# Fitting a minibinder to the tyrosines of NatC

A tyrosine on one of the target's helices met side chains from two helices of the starting minibinder. That target was NatC, an N-terminal methionine N(alpha)-acetyltransferase. All structures and binding outcomes here were computed by a structure prediction model, and none was measured.

Target sequence: MATALPPIDYVGYESEHQLAGMMSLIENDLSEPYSIYTYRYFLHQWPKLSFLAMDKEKCIGVIVCRLDRHGTKSNRGYIAMLAVSKEYRKRKIGSTLVQMAIEAMKTAGADEIVLETEYTNQSAIALYQQMGFIKDKRLFRYYLNGVDAFRLKLFCRTESSVPQ

Starting binder: DELIEERFKRFENRPDFRNPQKDINELIEELEELYKELGYSEEEIDELILSFLKLVMKYFRRHRRFFFIFRFRE

Modelled complex:
């Protein structure tokens, strides 16, 4: 095993040829896998809001998002899925994917972006807070094991108007 | 249509709701098999199941009883 860090390519979701790698990576984090149709629900409706981290042809990180109207006046982005291969942790892959997703959702018109995480997950919460997310709500017994979640929210700065 | 309504009632009547993703997966499999038996093409089946999932996601958000659980693992 080489000790040098391989280059990591960050790519957008393009087509279902990428899907098997995404599913395999996410399934490692789940007690019950999602159907391929659940992935298609997100990827067919918001393909430009999902990104992969690649080590050559191996998918080692994935983020899947959606963007909906929330209420009558705002657009809310959601980070629906985020997974990073255990062998590639502590290389800022997760934060890079989140940053890419935030920019994509802002470009698509999000006024705010939300996600949920276990309330005990201090490292994830700290990571999101460093990126500008704030704690919005505590969700009672949100997860199957009875653990509460925090909903974290990022208010988008919609005034970035520097032309290219 | 009546089959889809009956399946939504299953979600409402489950006593513990501990694994709603498993119930959704089973419904998707049953629908896929049904549409194959009815002779729909693979592309038609994809569209029908996507339409079903749009209803499921809308239902869960309105009733706040079932959540898809997504989380970042460190």
């Amino acid at each position: 095993m080489a000790t040098a860090l391989p280059p990591i390519d960050y790519v957008g979701y393009e087509s279902e040829h990428q899907l098997a790698g995404m599913m395999s990576l996410i399934e490692n984090d789940l007690s019950e896998p999602y159907s391929i149709y659940t992935y298609r629900y997100f990827l067919h409706q918001w393909p430009k809001l999902s990104f992969l981290a690649m080590d050559k042809e191996k998918c080692i990180g994935v983020i899947v998002c959606r963007l909906d109207r929330h209420g009558t006046k705002s657009n809310r982005g959601y980070i629906a899925m985020l997974a990073v291969s255990k062998e590639y942790r502590k290389r800022k892959i997760g934060s890079t994917l989140v940053q890419m997703a935030i920019e994509a959702m802002k470009t698509a018109g999000a006024d705010e972006i939300v996600l949920e995480t276990e309330y005990t997950n201090q490292s994830a919460i700290a990571l999101y807070q460093q990126m500008g997310f704030i704690k919005d709500k505590r969700l009672f017994r949100y997860y199957l094991n009875g653990v509460d979640a925090f909903r974290l929210k990022l208010f988008c700065r919609t005034e970035s108007s520097v032309p290219q | 249509d009546e089959l889809i309504e009956e399946r939504f009632k299953r979600f409402e009547n489950r006593p513990d709701f501990r694994n709603p993703q498993k119930d959704i997966n089973e419904l998707i499999e049953e629908l896929e098999e049904l549409y194959k038996e009815l002779g729909y093409s693979e592309e038609e089946i994809d569209e029908l199941i996507l339409s079903f999932l749009k209803l499921v996601m809308k239902y869960f958000r309105r009733h706040r009883r079932f959540f898809f659980i997504f989380r970042f693992r460190e």

The tyrosine was target Y37, met by the binder's helices 2 and 3, while the binder's C-terminal loop reached toward target M81 and L82. A script made each variant by editing the incumbent, the best design so far.

## Helix 3 and the C-terminal loop

The first variant combined L50K and L53M in helix 3. Binder L50 had rested on target Y41, and L53 on Y37 and Y41. Binding-wise, the variant was predicted to be essentially unchanged, and the incumbent stayed. K50 met target Y37 and hydrogen-bonded to H44, while M53 lay against Y37 and T38. Neither kept Y41, so gains and losses may have cancelled.

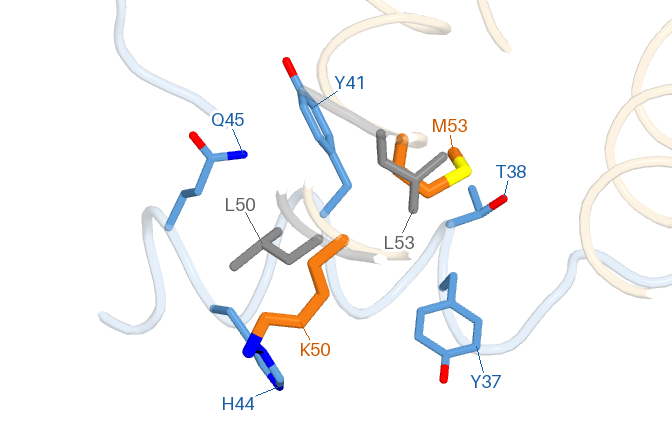
L50K and L53M near target Y37, T38, Y41 and H44, with old side chains gray, new ones orange and target residues blue. Throughout, dashed lines are the polar contacts of just the one model drawn; the text counts only contacts that most of the models share.

Next, L53M came with F67M, at a loop position without steady target contact. Placed in the incumbent, the pair favorably shifted predicted binding and was carried forward. M53 touched target Y37, T38 and Y41, while M67 stayed unengaged. Flexible methionine may fit well between the rings, though its contribution was not isolated.

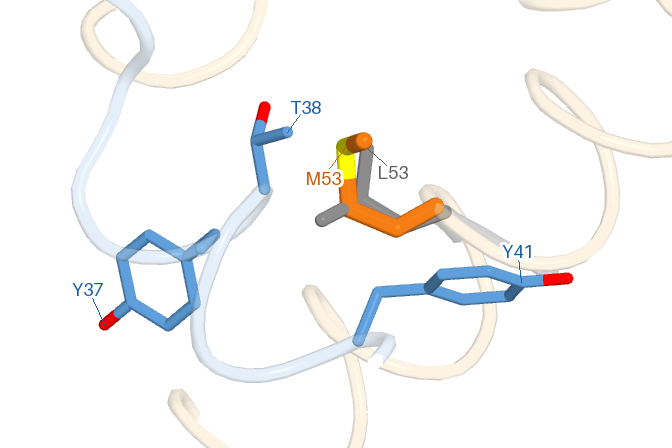
L53M beside target Y37, T38 and Y41.

R73M replaced a loop arginine lying against target R89, a like charge. With this edit, predicted binding stayed put, and the incumbent remained. Methionine still touched R89, but binder F70 lost target M81, perhaps offsetting any relief from repulsion.

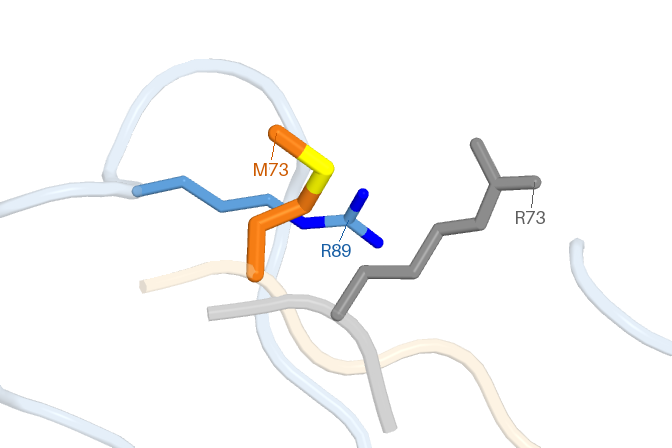
R73M beside target R89.

M57L changed a helix 3 methionine that leaned on target Y41 and F42. The binding outlook was likely negative, and the edit was dropped. The model could not place this variant confidently, so any explanation is tentative: shorter, branched leucine may reach those rings poorly.

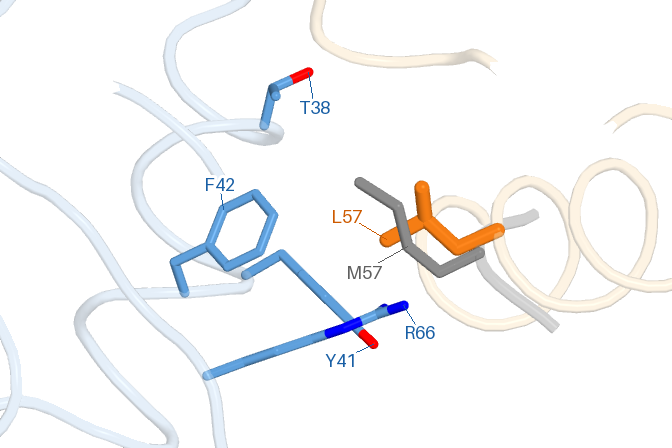
M57L near target T38, Y41, F42 and R66.

D46L removed a helix 3 aspartate that hydrogen-bonded to target Y37 and formed a salt bridge with R40. Modelled binding was about the same, so the incumbent stood. Leucine nestled against both residues, suggesting that nonpolar contact could substitute for the polar bonds.

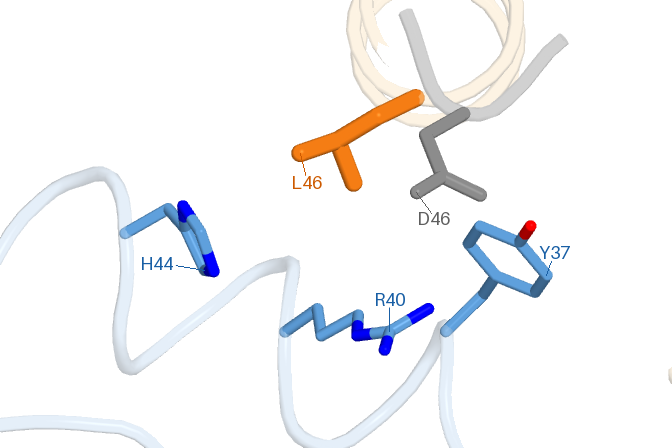
D46L near target Y37, R40 and H44.

## Loop positions and the helical face

P15V altered a proline in an earlier binder loop, with no steady target contact. It shifted predicted binding favorably and joined the incumbent. Valine made no lasting contact either, but distant binder F70 gained target I79, L115 and E116. Replacing rigid proline may have let the binder settle differently, though the contacts do not show how.

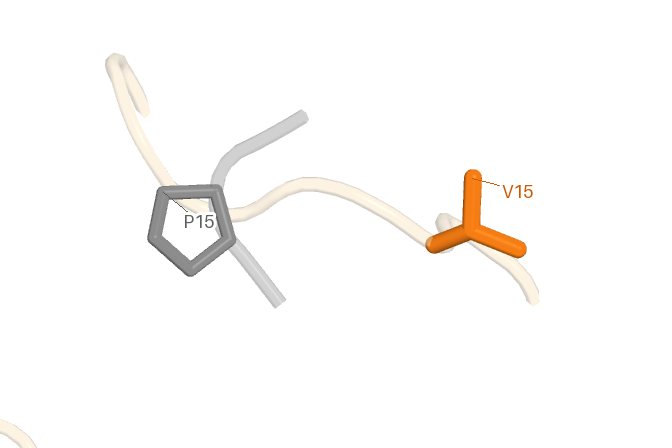
P15V, with the old binder laid onto the new pose and no target residue close enough to draw.

F66P and F72R replaced two rings in the C-terminal loop. F66 had touched target Y78 and Y142, while F72 sat among L82, G94, A124, L127 and Y128. Predicted binding held roughly level, and neither edit was kept. P66 retained only Y142, and R72 found no steady partner. The contacts do not explain why these losses were tolerated.

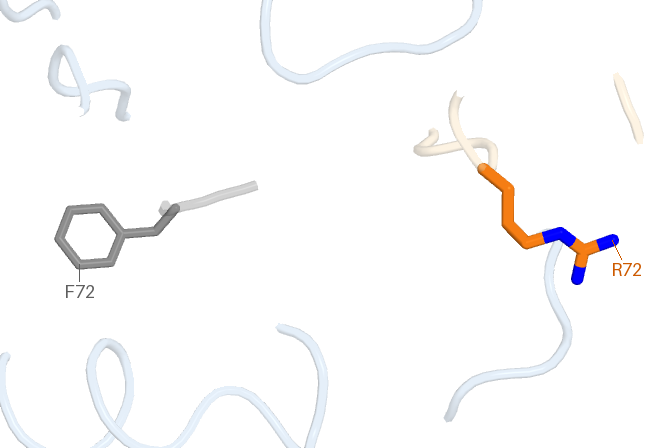
F72R, with the old binder laid onto the new pose and no target residue near enough to show.

K54E reversed a helix 3 charge beside target Y41, while F66Y added a hydroxyl to the ring touching Y78 and Y142. The binding outlook was likely positive, and both were adopted. E54 hydrogen-bonded to Y41. Binder Y66 lay against target Y142 and Y143, hydrogen-bonded to the backbone of A80, and paired its own backbone with that of Y142. Either edit could have helped by adding polar anchoring.

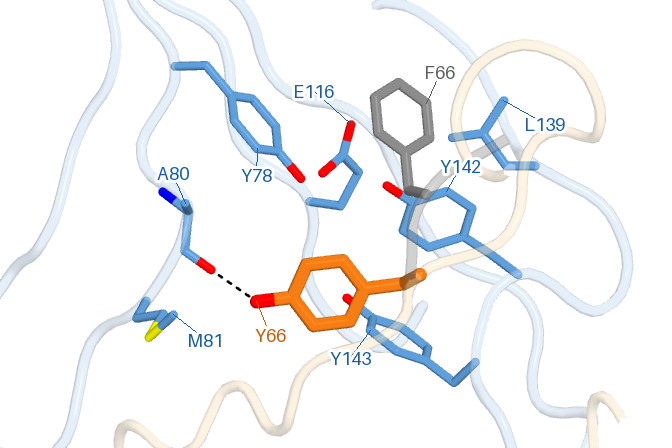
F66Y among target Y78, A80, M81, Y142 and Y143.

D46L returned, again replacing the partner of target Y37 and R40, alongside K22S at a helix 2 lysine that only grazed target E32. Binding-wise, the variant was predicted to be improved, and it became the incumbent. L46 covered target Y37, R40 and H44, while S22 remained peripheral. Since D46L alone had been neutral earlier, the gain may have depended on K22S or on the edits adopted since.

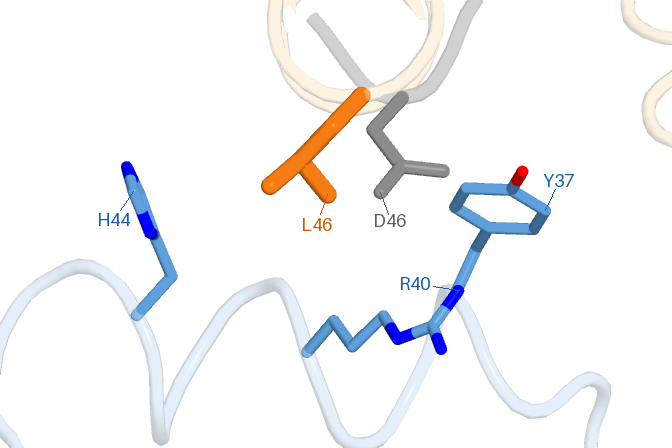
D46L against target Y37, R40 and H44.

## Helix 2 and the loop's aromatic contacts

E32F replaced the helix 2 glutamate hydrogen-bonded to target Y37, and F72Y modified the loop ring seated between L82 and Y128. Together they shifted predicted binding unfavorably and were discarded. Binder F32 merely brushed Y37. Y72 touched target L82, V84 and G94 but lost A124, L127 and Y128. The missing hydrogen bond or the altered ring contacts could have been responsible.

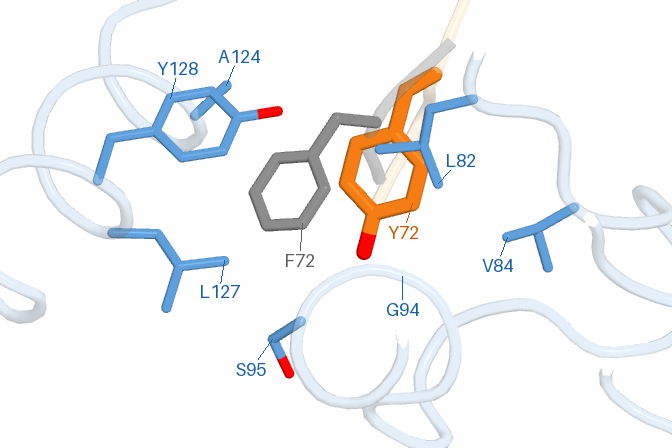
F72Y near target L82, V84, G94, A124, L127 and Y128.

Q21G removed a helix 2 side chain resting on target E32 and Y34. Its companion, R71Y, replaced a loop arginine with a salt bridge to target D29 and a backbone hydrogen bond to L82. Predicted binding went down, and the incumbent stayed. G21 scarcely reached E32, and Y71 only skimmed L82, E118 and N121. Tyrosine cannot replace arginine's charge, and glycine can loosen a helix, so both were plausible causes.

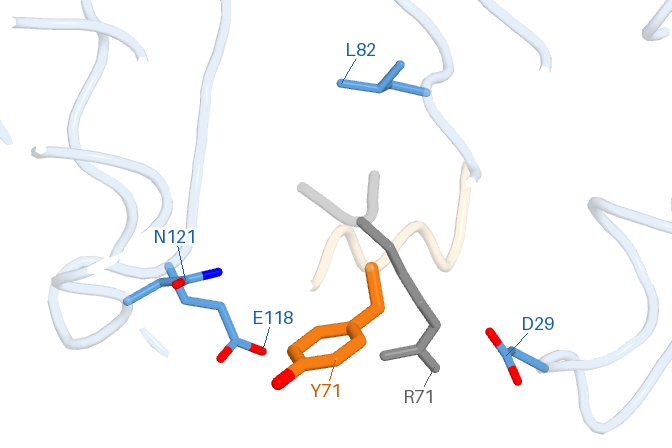
R71Y near target D29, L82, E118 and N121.

Y66L replaced the loop tyrosine that touched target A80, Y142 and Y143 and bonded to the A80 backbone. The binding outlook was likely negative, so tyrosine stayed. Leucine kept both aromatic neighbors and the backbone pairing with Y142, but lost A80. This single edit suggested that tyrosine's reach and hydroxyl mattered here.

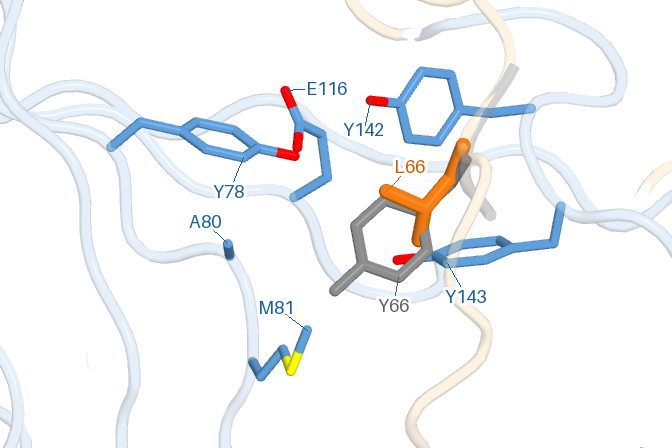
Y66L near target Y78, A80, Y142 and Y143.

## Around target Y41 and the loop

L50N and F72H made two nonpolar positions polar. Binder L50 had spanned target R40, Y41 and H44, and F72 had occupied the patch around L82 and Y128. Modelled binding was impaired, and the pair was set aside. N50 kept only Y41 and H72 only A124, while binder Y66 lost its bond to target A80. Reduced nonpolar coverage may have hurt, although position 72 had lost its contacts before without a net penalty.

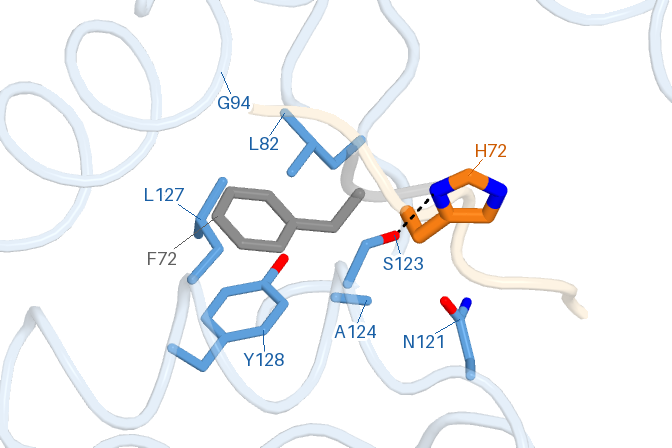
F72H near target L82, G94, A124, L127 and Y128.

R18L changed a loop arginine at the edge of target L144, and L46F enlarged the leucine on Y37, R40 and H44. In the incumbent, they shifted predicted binding unfavorably, and neither was retained. L18 had no stable contact, while F46 kept leucine's partners. Binder E32 lay less closely against target Y37, possibly from crowding, but the contacts gave no clear cause.

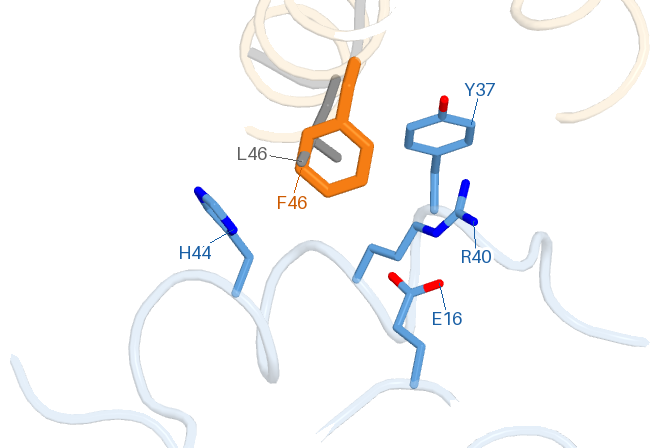
L46F near target E16, Y37, R40 and H44.

L50Y and E54R changed neighbors on helix 3: the leucine across target R40, Y41 and H44, and the glutamate bonded to Y41. Predicted binding fell steeply, and the incumbent held. Y50 gained hydrogen bonds to H44 and the R40 backbone, but binder L46 lost both those partners. R54 left Y41 and just grazed Q45. The bulkier ring may have displaced L46, and arginine may have been ill-suited near positive target R66.

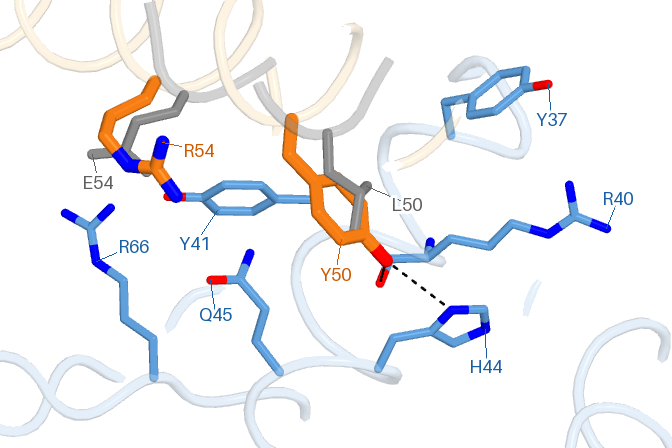
L50Y and E54R near target R40, Y41, H44, Q45 and R66.

M57F put a ring at the position touching target Y41 and F42. With it came I69D, replacing a loop isoleucine that met target I26, D29 and L30 and bonded through its backbone to Y34. The binding outlook was likely positive, and both were kept. The pose shifted. F57 extended its contacts to target R66 and Y78, while D69 added a side-chain hydrogen bond to Y34 and touched L144. Binder E54 gained a salt bridge to target R66, though it also neared like-charged D68. Broader aromatic contact and the new polar bonds may both have contributed.

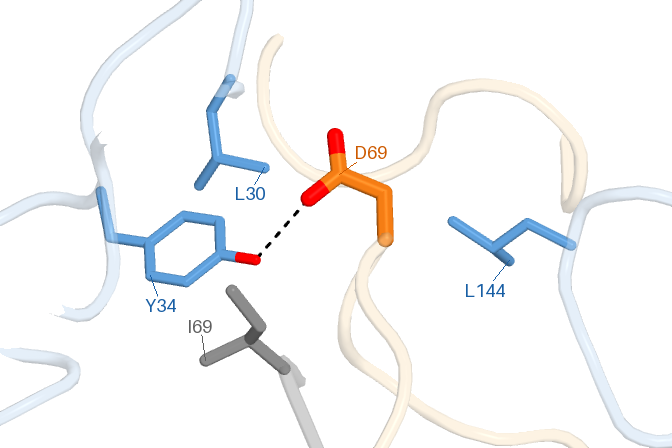
I69D near target L30, Y34 and L144, with the old binder laid onto the new pose.

## What the target wants

That variant was the best overall, carrying P15V, K22S, D46L, L53M, K54E, M57F, F66Y, F67M and I69D. Its predicted binding was far better than the starting design's, with a confidently modelled interface.

Final binder: DELIEERFKRFENRVDFRNPQSDINELIEELEELYKELGYSEEEILELILSFMELVFKYFRRHRRYMFDFRFRE

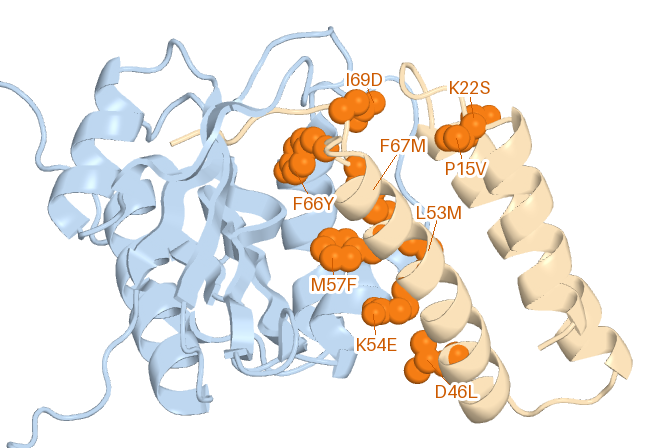
The whole final complex, with the target pale blue, the binder pale orange and side chains that differ from the start as orange spheres.

The predictions favored a largely nonpolar helix 3 face over target Y37, Y41 and F42: leucines at binder positions 46 and 50, methionine at 53 and phenylalanine at 57. Glutamates at binder 32 and 54 supplied hydrogen bonds to Y37 and Y41. In the loop, they favored tyrosine at 66 to reach the target A80 backbone, aspartate at 69 beside Y34, and arginine at 71 near acidic residues. Phenylalanine at 72 was retained on mixed evidence, and valine at 15 helped without steady target contact.

The clearest substitutions to avoid were leucines at binder 57 and 66. The predictions also disfavored pairs that put larger rings at 46 or 50, or stripped polar contacts from 32 or 71, with L50Y plus E54R faring worst. Because most edits came in pairs, many of these preferences remain tentative.